# Side-chain chemistry at the interface of a minibinder and a SpoIIAA-like protein

The site on this SpoIIAA-like protein from Pontibacter poses a mixed chemical problem. Its helices expose aliphatic and aromatic side chains among acidic and basic ones, and a neighboring strand adds polar backbone groups. A binder has to cover the nonpolar surface while compensating any polar group that it takes out of water.

Target sequence: MNHYKDNYCHISYLPDTNQIYLKWHLPPCESKLIHCYEKGFEMAIKNQAVSWVTDNSIGFQPDLSMQRALAQLAASRMKYTSLKRFARVTPMDVFQELLTHKILNQINDLTVTTIEYEVFHNSKDAQVWCAQLNLLSVN

The starting design was a 67-residue minibinder that met the target with two helices and the loop between them.

Starting sequence: MSALEKFRQSQAQAALRMLKRFYDYYKAGNLGEFTEEEVIRAMEVVIKNAKAVGVTEEQIVEYLKRN

Folding the sequences together gives this model.
């Protein structure tokens, strides 16, 4: 599967950059959040994607239960993926920035695999960063 | 201007604006569901990312003083 779409999200595998691109169009409930991320992980595993962009430019704010459920799902699936970079696109908002760090730290604490992650405020910059895996690598 | 140079400039400006928002958020003292440690660690990451695209510590200090 290289595409998944419902009223809440659109997920695409982008072969030119070997990337999963997930865009939220409507705020999900917890079960929809998990369902959509499950579809994204299935696509990432099948295609051996090396990067993932979650576009949350609509700025929905997952509650603590959603945060915990997402971290647990990602931790259980990450070892089966080829993912090296994760980018999250958000509005320029302290809460979204803090939230991203919190969730990704929870995931990294739950796995032996560490993923490189960064927050962006437009999808183009996120995709450039993911496509150029060493673009911002400074010794 | 190259795509890489545009990316670096976009990221530098975003980082400075985000640092100002973090600074104001921290000084306001109402951290919501986040601990002081979480806020400081996230600020440190934003600073690290700013430096990675060429923003100096002096530029950060100057930006926060004027804005």
């Amino acid at each position: 599967m290289n595409h998944y779409k419902d009223n809440y999200c659109h997920i695409s595998y982008l072969p030119d950059t070997n990337q999963i691109y997930l865009k939220w169009h409507l705020p999900p409930c917890e079960s929809k959040l998990i369902h959509c991320y499950e579809k994204g992980f299935e696509m990432a595993i099948k295609n051996q994607a090396v990067s993932w962009v979650t576009d949350n430019s609509i700025g929905f704010q997952p509650d603590l239960s959603m945060q915990r459920a997402l971290a647990q799902l990602a931790a259980s699936r990450m070892k089966y993926t080829s993912l090296k970079r994760f980018a999250r696109v958000t509005p320029m908002d302290v809460f979204q920035e803090l939230l991203t760090h919190k969730i990704l730290n929870q995931i990294n604490d739950l796995t032996v695999t560490t993923i490189e992650y960064e927050v962006f405020h437009n999808s183009k910059d996120a995709q450039v960063w993911c496509a150029q895996l060493n673009l911002l690598s400074v010794n | 201007m190259s795509a890489l140079e545009k990316f670096r400039q976009s990221q530098a400006q975003a980082a400075l604006r985000m640092l100002k928002r973090f600074y104001d958020y921290y000084k306001a003292g109402n951290l919501g569901e986040f601990t002081e440690e979480e806020v400081i660690r996230a600020m440190e990451v934003v600073i690290k990312n700013a430096k990675a695209v060429g923003v100096t510590e002096e530029q950060i200090v100057e930006y926060l003083k004027r804005n």

All structures here were computed, and every binding outcome was inferred from them rather than measured. Each variant was made by substituting binder residues in the best design so far, and was then compared with that design.

## The binder's loop and its flanking helices

The first variant combined phenylalanine 34 to tyrosine, valine 39 to asparagine and alanine 42 to leucine, and it was a far poorer predicted binder. In the starting design, Phe34 in the binder's loop lay against target Phe95, Leu98, Leu99 and Lys102, while Val39 and Ala42 on its second helix met target Leu98 and His101, respectively. The variant could not be placed reliably on the target. Added polarity near Leu98 or crowding at His101 could have been responsible, but the effects were not separable, and none of the substitutions was kept.

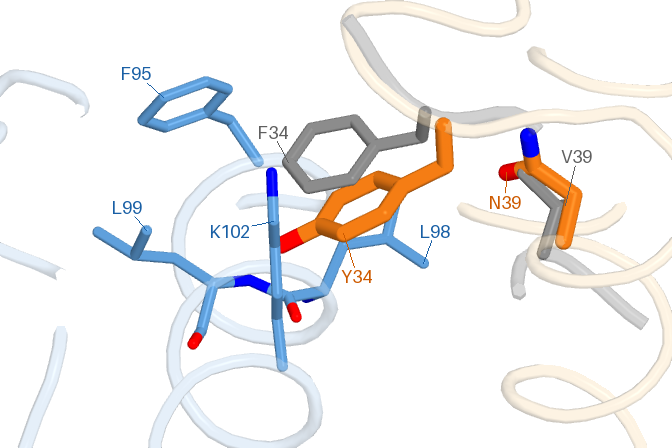
Phenylalanine 34 to tyrosine and valine 39 to asparagine are overlaid on the earlier pose, with old side chains in gray, new ones in orange and target Phe95, Leu98, Leu99 and Lys102 in blue. These views use one predicted model apiece and draw its polar contacts as dashes; the discussion ignores those that don't recur across predictions.

With tyrosine 25 to phenylalanine, on the first helix, the modelled interaction became stronger. The tyrosine had rested on target Val94 and Leu98. The phenylalanine retained Val94, and binder Asn49 drew away from target Glu118, so added contact did not explain the gain. Removing a hydroxyl probably made the ring less costly to bury beside nonpolar residues. This variant became the best design so far.

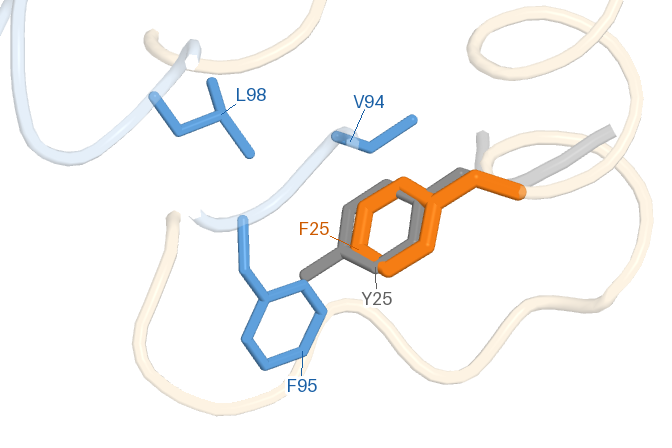
Tyrosine 25 to phenylalanine is shown beside target Val94, Phe95 and Leu98.

Changing phenylalanine 7 to histidine, phenylalanine 34 to valine and asparagine 49 to tyrosine was predicted to destabilize the complex severely. Binder Phe7, early in the first helix, had nestled against target Phe120, Asp125, Val128 and Trp129. Binder Phe34 had covered target Phe95, Leu98 and Leu99, whereas Asn49 only grazed target Glu118. No dependable pose emerged, and the variant was dropped. Losing nonpolar bulk at two separate patches was a plausible cause, though no single substitution could be blamed.

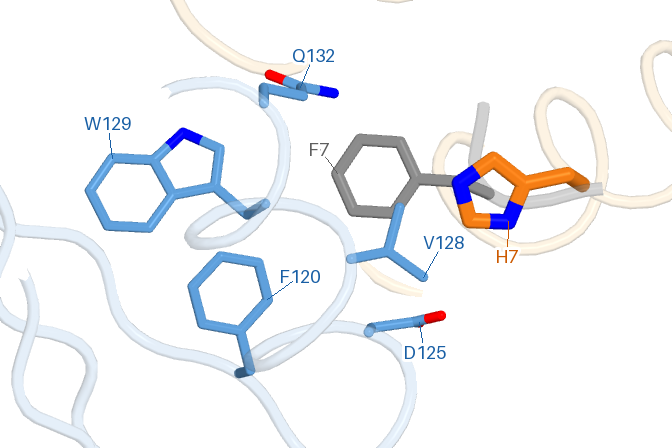
Phenylalanine 7 to histidine is superimposed on the earlier pose, near target Phe120, Asp125, Val128 and Trp129.

Glutamate 38 to glutamine, on the second helix, left predicted binding about the same. The glutamate had only brushed target Leu98, and the glutamine made similarly faint contact with Leu98 and Lys102. A hydrogen bond appeared between binder Asn49 and target Glu118 without evident benefit, so the binder kept Glu38.

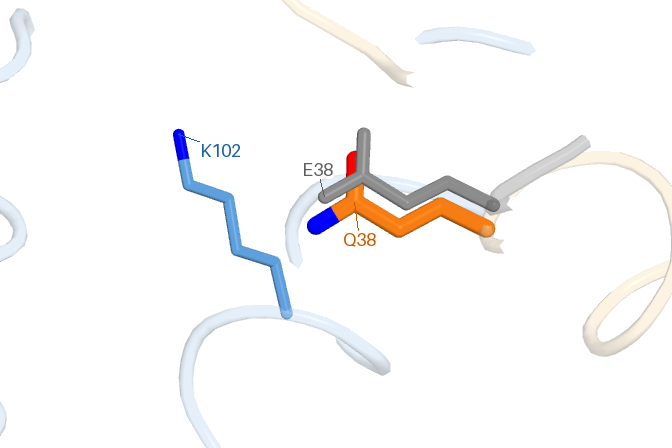
Glutamate 38 to glutamine is shown with target Lys102.

## The first helix, opposite target Glu97 and the strand

Methionine 18 to leucine produced a far better predicted binder. From the middle of the first helix, the methionine had touched target Met92, Val94 and Glu97, while the leucine touched only Glu97. Nearby, binder Arg21 gained a salt bridge to target Glu97, and binder Phe22 reached target His101. Binder Phe7 exchanged target Phe120 for Gln132, and binder Ser10 and Arg17 lost their respective contacts with target Asp125 and Met92. The shorter, branched side chain may have let the helix settle more favorably. Leu18 was carried forward.

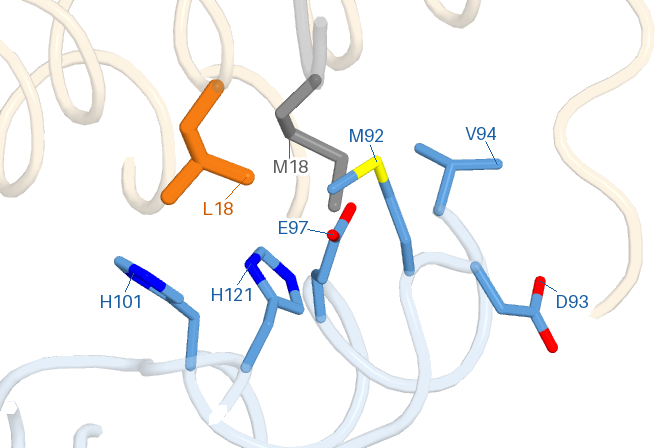
Methionine 18 to leucine is shown among target residues including Met92, Val94, Glu97 and His101.

The modelled interaction weakened with phenylalanine 7 to histidine, leucine 18 to alanine and arginine 41 to asparagine. Binder His7 held on to target Val128 but gave up Asp125, Trp129 and Gln132, and Ala18 made no lasting contact. On the second helix, Arg41 had lain against target Asn105 and paired with Asp109, whereas the asparagine scarcely reached Asn105. Binder Asn49 also lost a hydrogen bond to the backbone of target Tyr117. Any of these losses could have contributed, and the variant was set aside.

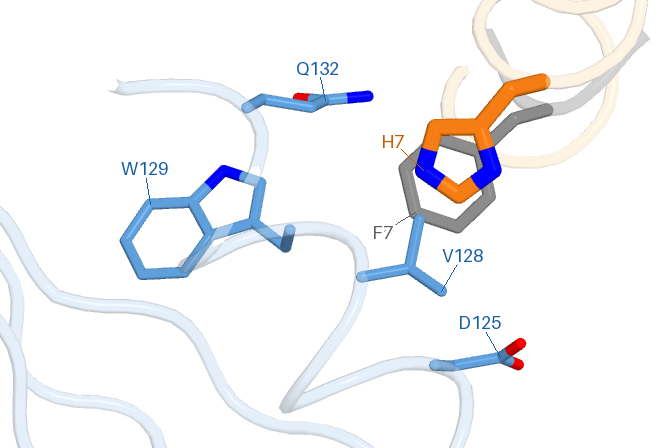
Phenylalanine 7 to histidine is shown against target Asp125, Val128, Trp129 and Gln132.

On its own, arginine 21 to asparagine gave a much poorer predicted binder. The arginine had stretched from the first helix to lie against target Met92 and form the salt bridge with Glu97. The variant had no well-defined placement and was rejected. A short, neutral amide presumably could replace neither the reach nor the charge.

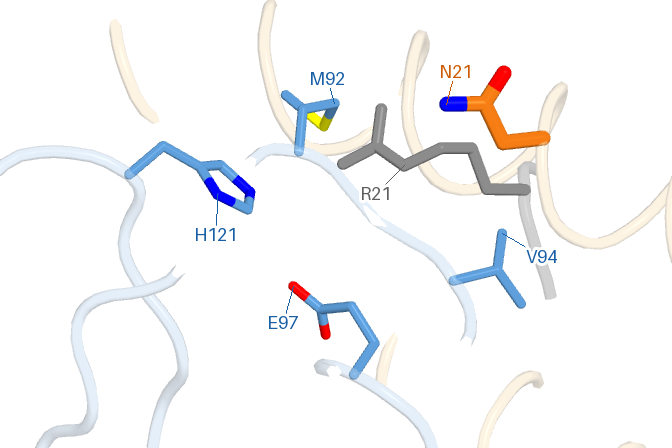
Arginine 21 to asparagine is shown with target Met92, Val94, Glu97 and His121.

Together, glutamine 11 to arginine, alanine 15 to asparagine and leucine 18 to methionine were predicted to stabilize the complex. Binder Gln11 had merely skimmed the target, but Arg11 formed a salt bridge with target Glu118, hydrogen-bonded to the backbone of Val119 and lay against Phe120. Binder Asn15 hydrogen-bonded to target Glu118, where alanine had made no steady contact. The restored Met18 touched target Glu97 and Val119, and binder Glu38 gained a salt bridge to target Lys102.

Since leucine had earlier outperformed methionine, the new polar contacts along the strand were the likeliest source of the gain, although methionine may also have fitted better in this setting. All three substitutions entered the best design so far.

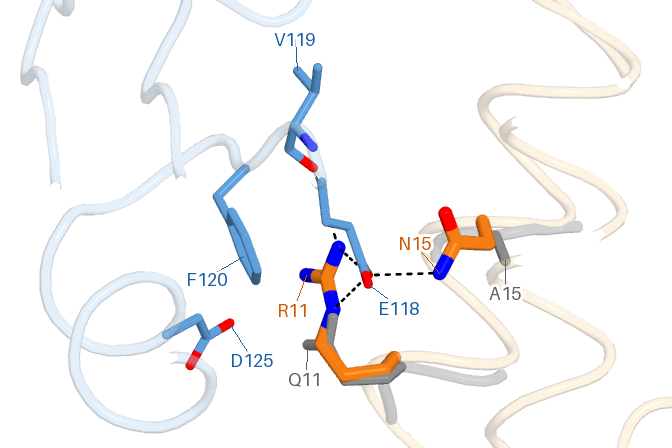
Glutamine 11 to arginine and alanine 15 to asparagine are shown facing target Glu118, Val119, Phe120 and Asp125.

## The target's strand and the helix that follows it

A variant carrying serine 10 to lysine, glutamate 33 to glutamine and asparagine 49 to histidine was about as good a predicted binder as its parent. Binder Lys10 formed a salt bridge with target Asp125, which the serine had hardly reached. In the loop, Gln33 touched target Phe95 as the glutamate had. Binder His49 preserved the contacts with target Glu118 and the Tyr117 backbone and added packing against Tyr117. The new ion pair may have done little more than repay the cost of shedding water. Nothing was carried forward.

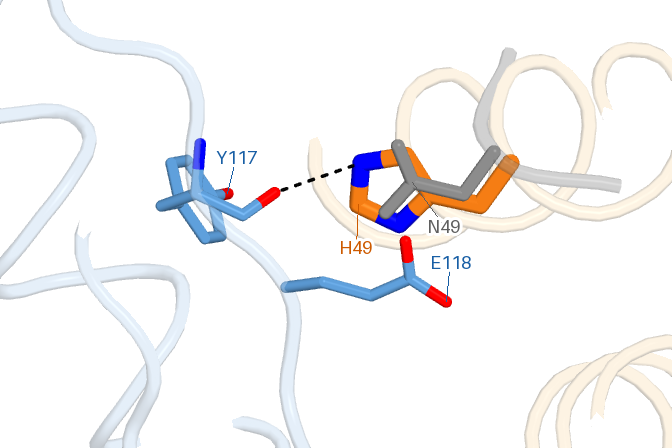
Asparagine 49 to histidine is shown beside target Tyr117 and Glu118.

Arginine 11 to isoleucine, arginine 21 to lysine and valine 39 to tyrosine made the modelled interaction far weaker. Binder Ile11 touched target Phe120, Asp125 and Leu136 but could not reproduce the polar bonds to Glu118 and Val119. Binder Lys21 stayed on target Met92 without pairing with Glu97, and Tyr39 spread over target Val94 and Leu98. The binder shifted, picking up contacts with target Leu135 while losing others, including the hydrogen bond from its Asn15 to target Glu118. The new packing apparently did not compensate for the disrupted polar network, and the variant was discarded.

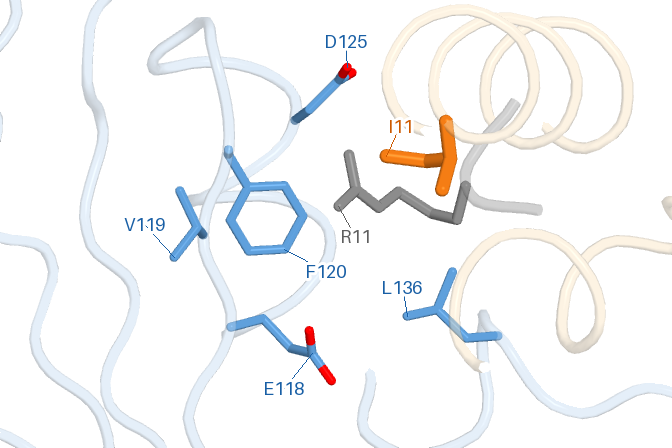
Arginine 11 to isoleucine is shown with target Glu118, Val119, Phe120, Asp125 and Leu136.

Predicted binding was essentially unchanged by leucine 4 to phenylalanine. Near the start of the first helix, either side chain made only glancing contact with target Gln132, so the ring probably had little surface to cover. Leu4 stayed in the binder.

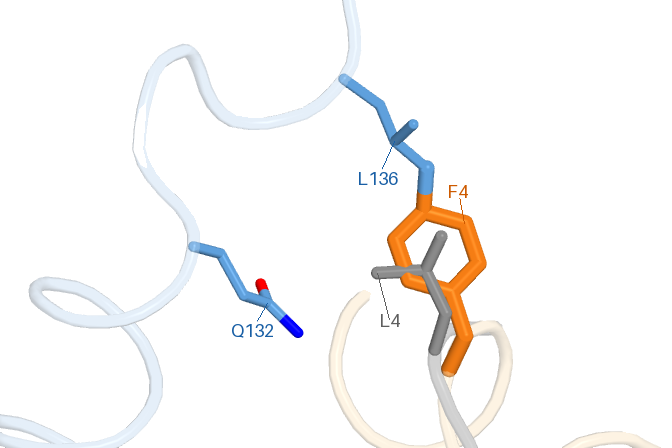
Leucine 4 to phenylalanine is shown near target Gln132 and Leu136.

## Around target Val94 and Phe95

Glutamate 33 to tyrosine neither strengthened nor weakened the modelled interaction appreciably. The glutamate in the binder's loop had leaned on target Phe95. The tyrosine did so too, while also lying against target Lys102 and hydrogen-bonding to Gln67 and Lys102. The richer contacts did not explain the flat outcome, and the substitution was not adopted.

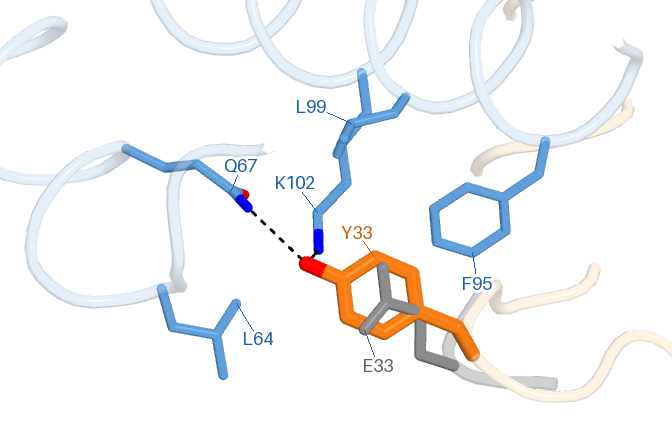
Glutamate 33 to tyrosine is shown among target residues including Gln67, Phe95 and Lys102.

Phenylalanine 25 to aspartate was predicted to destabilize the complex greatly. In the best design so far, the ring covered target Val94 and Leu98, whereas the aspartate hardly reached Val94. Contacts also rearranged along the first helix, where binder Asn15 lost target Glu118 and binder Met18 moved from target Val119 to Met92. Phenylalanine had now outperformed both tyrosine and aspartate, which suggested that this patch favored a large side chain with no polar group. Phe25 was retained.

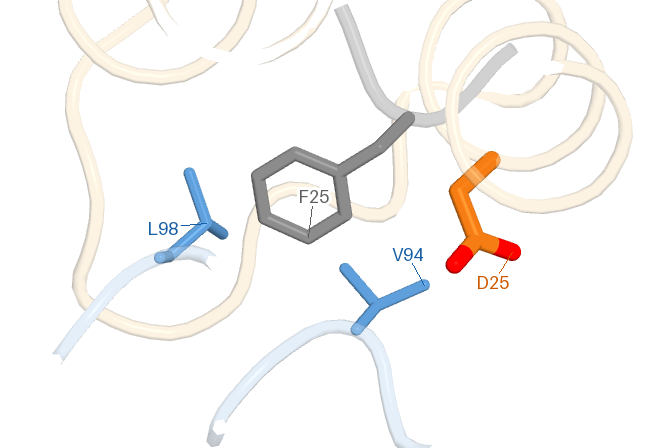
Phenylalanine 25 to aspartate is shown opposite target Val94 and Leu98.

## Along the binder's second helix

Tested alone, arginine 41 to asparagine left the predicted stability of the complex about where it was. The salt bridge to target Asp109 disappeared and contact with Asn105 became faint, so both seemed dispensable. This pointed to binder positions 7 and 18 as the likelier causes of the earlier decline that involved this substitution. With no gain from the change, Arg41 remained.

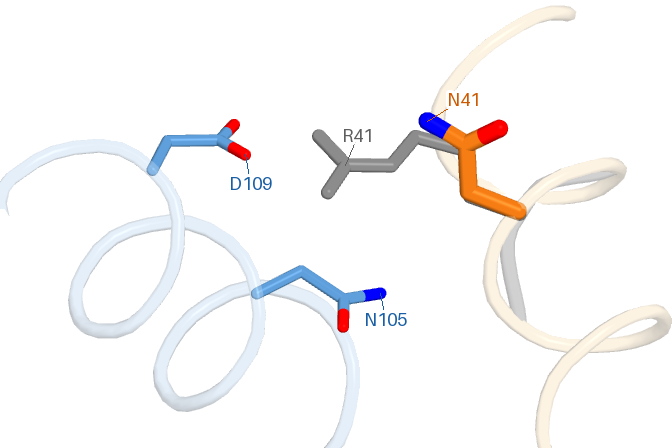
Arginine 41 to asparagine is shown with target Asn105 and Asp109.

A poorer predicted binder resulted from glutamate 38 to tyrosine. The tyrosine still lay against target Lys102 and found a hydrogen bond to Gln106, but the salt bridge to Lys102 was gone. Because neutral glutamine had been tolerated here, the ring's bulk was a more plausible cause than the loss of charge alone. The binder kept Glu38.

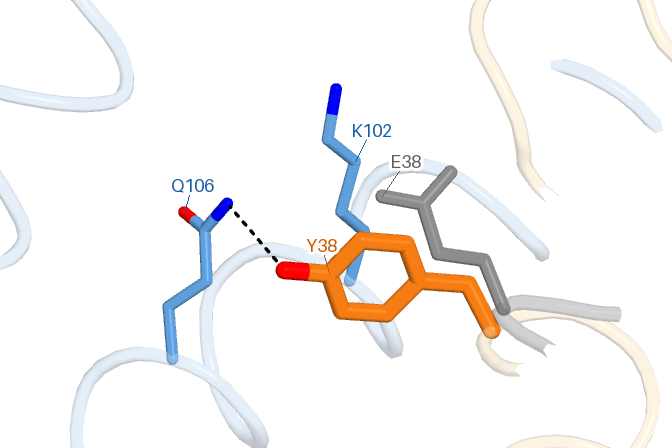
Glutamate 38 to tyrosine is shown beside target Lys102 and Gln106.

Asparagine 49 to histidine, this time by itself, made no clear difference to predicted binding. Both side chains hydrogen-bonded to the backbone of target Tyr117 and touched Glu118, and the histidine's additional packing on Tyr117 brought no apparent advantage. Either polar side chain seemed able to serve, and Asn49 was left in place.

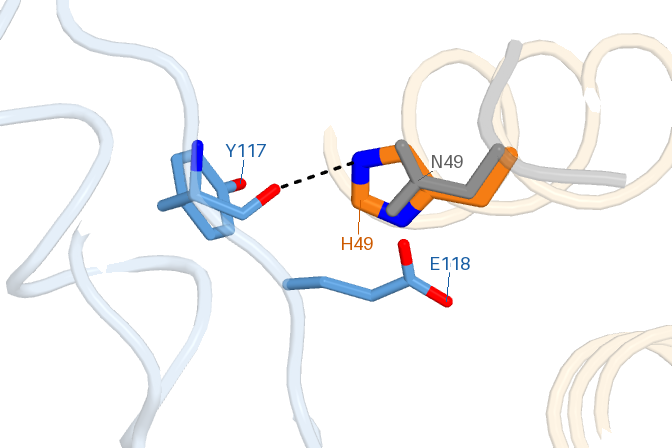
Asparagine 49 to histidine is shown at target strand residues Tyr117 and Glu118.

## The center and rim of the interface

The modelled interaction became much weaker with phenylalanine 22 to glutamate. From the first helix, the ring had sat among target Val94, Glu97, Leu98 and His101. The variant yielded no trustworthy pose and was not kept. Glutamate probably imposed a double penalty, removing nonpolar packing and bringing a negative charge close to target Glu97.

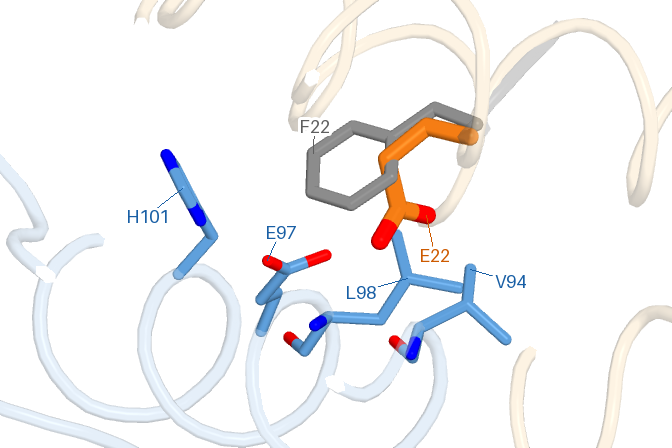
Phenylalanine 22 to glutamate is overlaid on the earlier pose, with target Val94, Glu97, Leu98 and His101.

Combining alanine 12 to glycine, glutamate 38 to glutamine and asparagine 49 to histidine gave a comparable predicted binder. Binder position 12 had no steady contact with either residue in place. Gln38 stayed against target Lys102 without a salt bridge, and His49 maintained the bond to the backbone of target Tyr117. Elsewhere, binder Glu33 gained a hydrogen bond to target Gln67, and binder Val46 left target His101. The charge at position 38 again appeared optional, and the best design so far was unchanged.

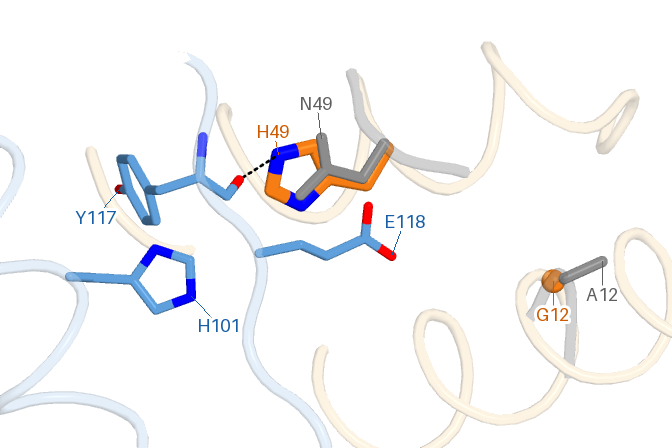
Asparagine 49 to histidine and alanine 12 to glycine are shown with target His101, Tyr117 and Glu118.

With glutamate 33 to glutamine, the modelled interaction held roughly steady. Both side chains rested on target Phe95, a contact that presumably needed no charge. The salt bridge between binder Glu38 and target Lys102 lapsed at no evident cost. The substitution was not carried forward.

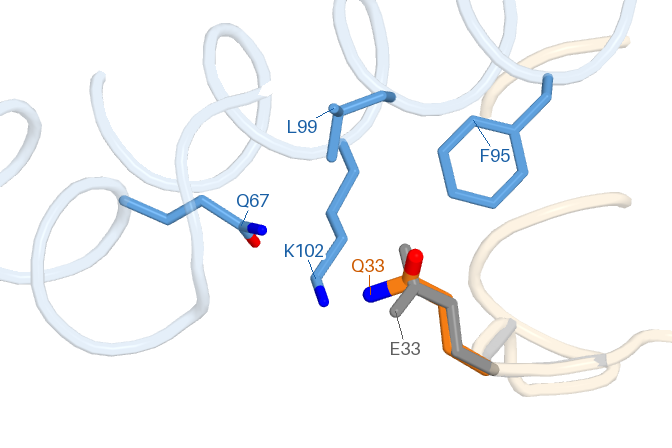
Glutamate 33 to glutamine is shown near target Gln67, Phe95, Leu99 and Lys102.

## The interface as a whole

The best design overall was a far better predicted binder than the start, and its interface was modelled with confidence. It differed by glutamine 11 to arginine, alanine 15 to asparagine and tyrosine 25 to phenylalanine, with position 18 back at methionine.

Final sequence: MSALEKFRQSRAQANLRMLKRFYDFYKAGNLGEFTEEEVIRAMEVVIKNAKAVGVTEEQIVEYLKRN

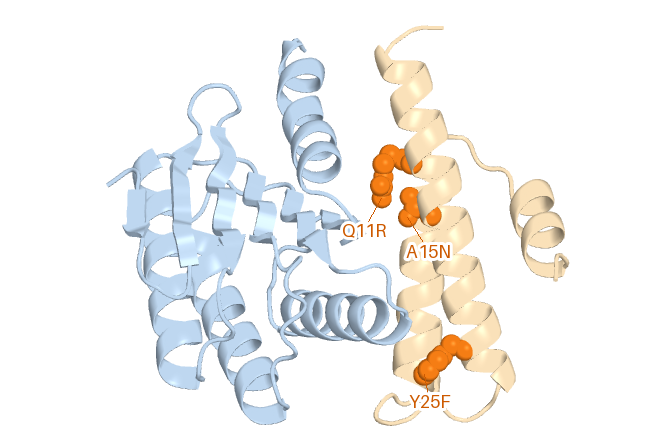
The final complex is shown with the target in pale blue, the binder in pale orange and the side chains that differ from the start as orange spheres.

The predictions favored nonpolar rings at binder positions 22 and 25, over target Val94 and Leu98. Binder Phe34 near target Phe95 and binder Phe7 near target Val128 and Trp129 also appeared worth preserving, though they were changed only in combinations. Around this packing, the models favored a long, positive side chain, binder Arg21, reaching target Glu97. Binder Arg11 and Asn15 supplied polar partners for target Glu118 and the strand backbone, but their separate contributions were unresolved. At binder position 18, leucine was strongly preferred to methionine in the one direct comparison, and it was never tried alongside Arg11 and Asn15.

Binder positions 4, 33, 41 and 49 tolerated the replacements tried, and extra contacts at the rim did not by themselves improve predicted binding. Position 38 accepted glutamate or glutamine but fared worse with tyrosine. The predictions argued most clearly against placing acidic side chains on the target's Val94 and Leu98 patch, and against giving up the binder's Arg21 for a short, neutral residue.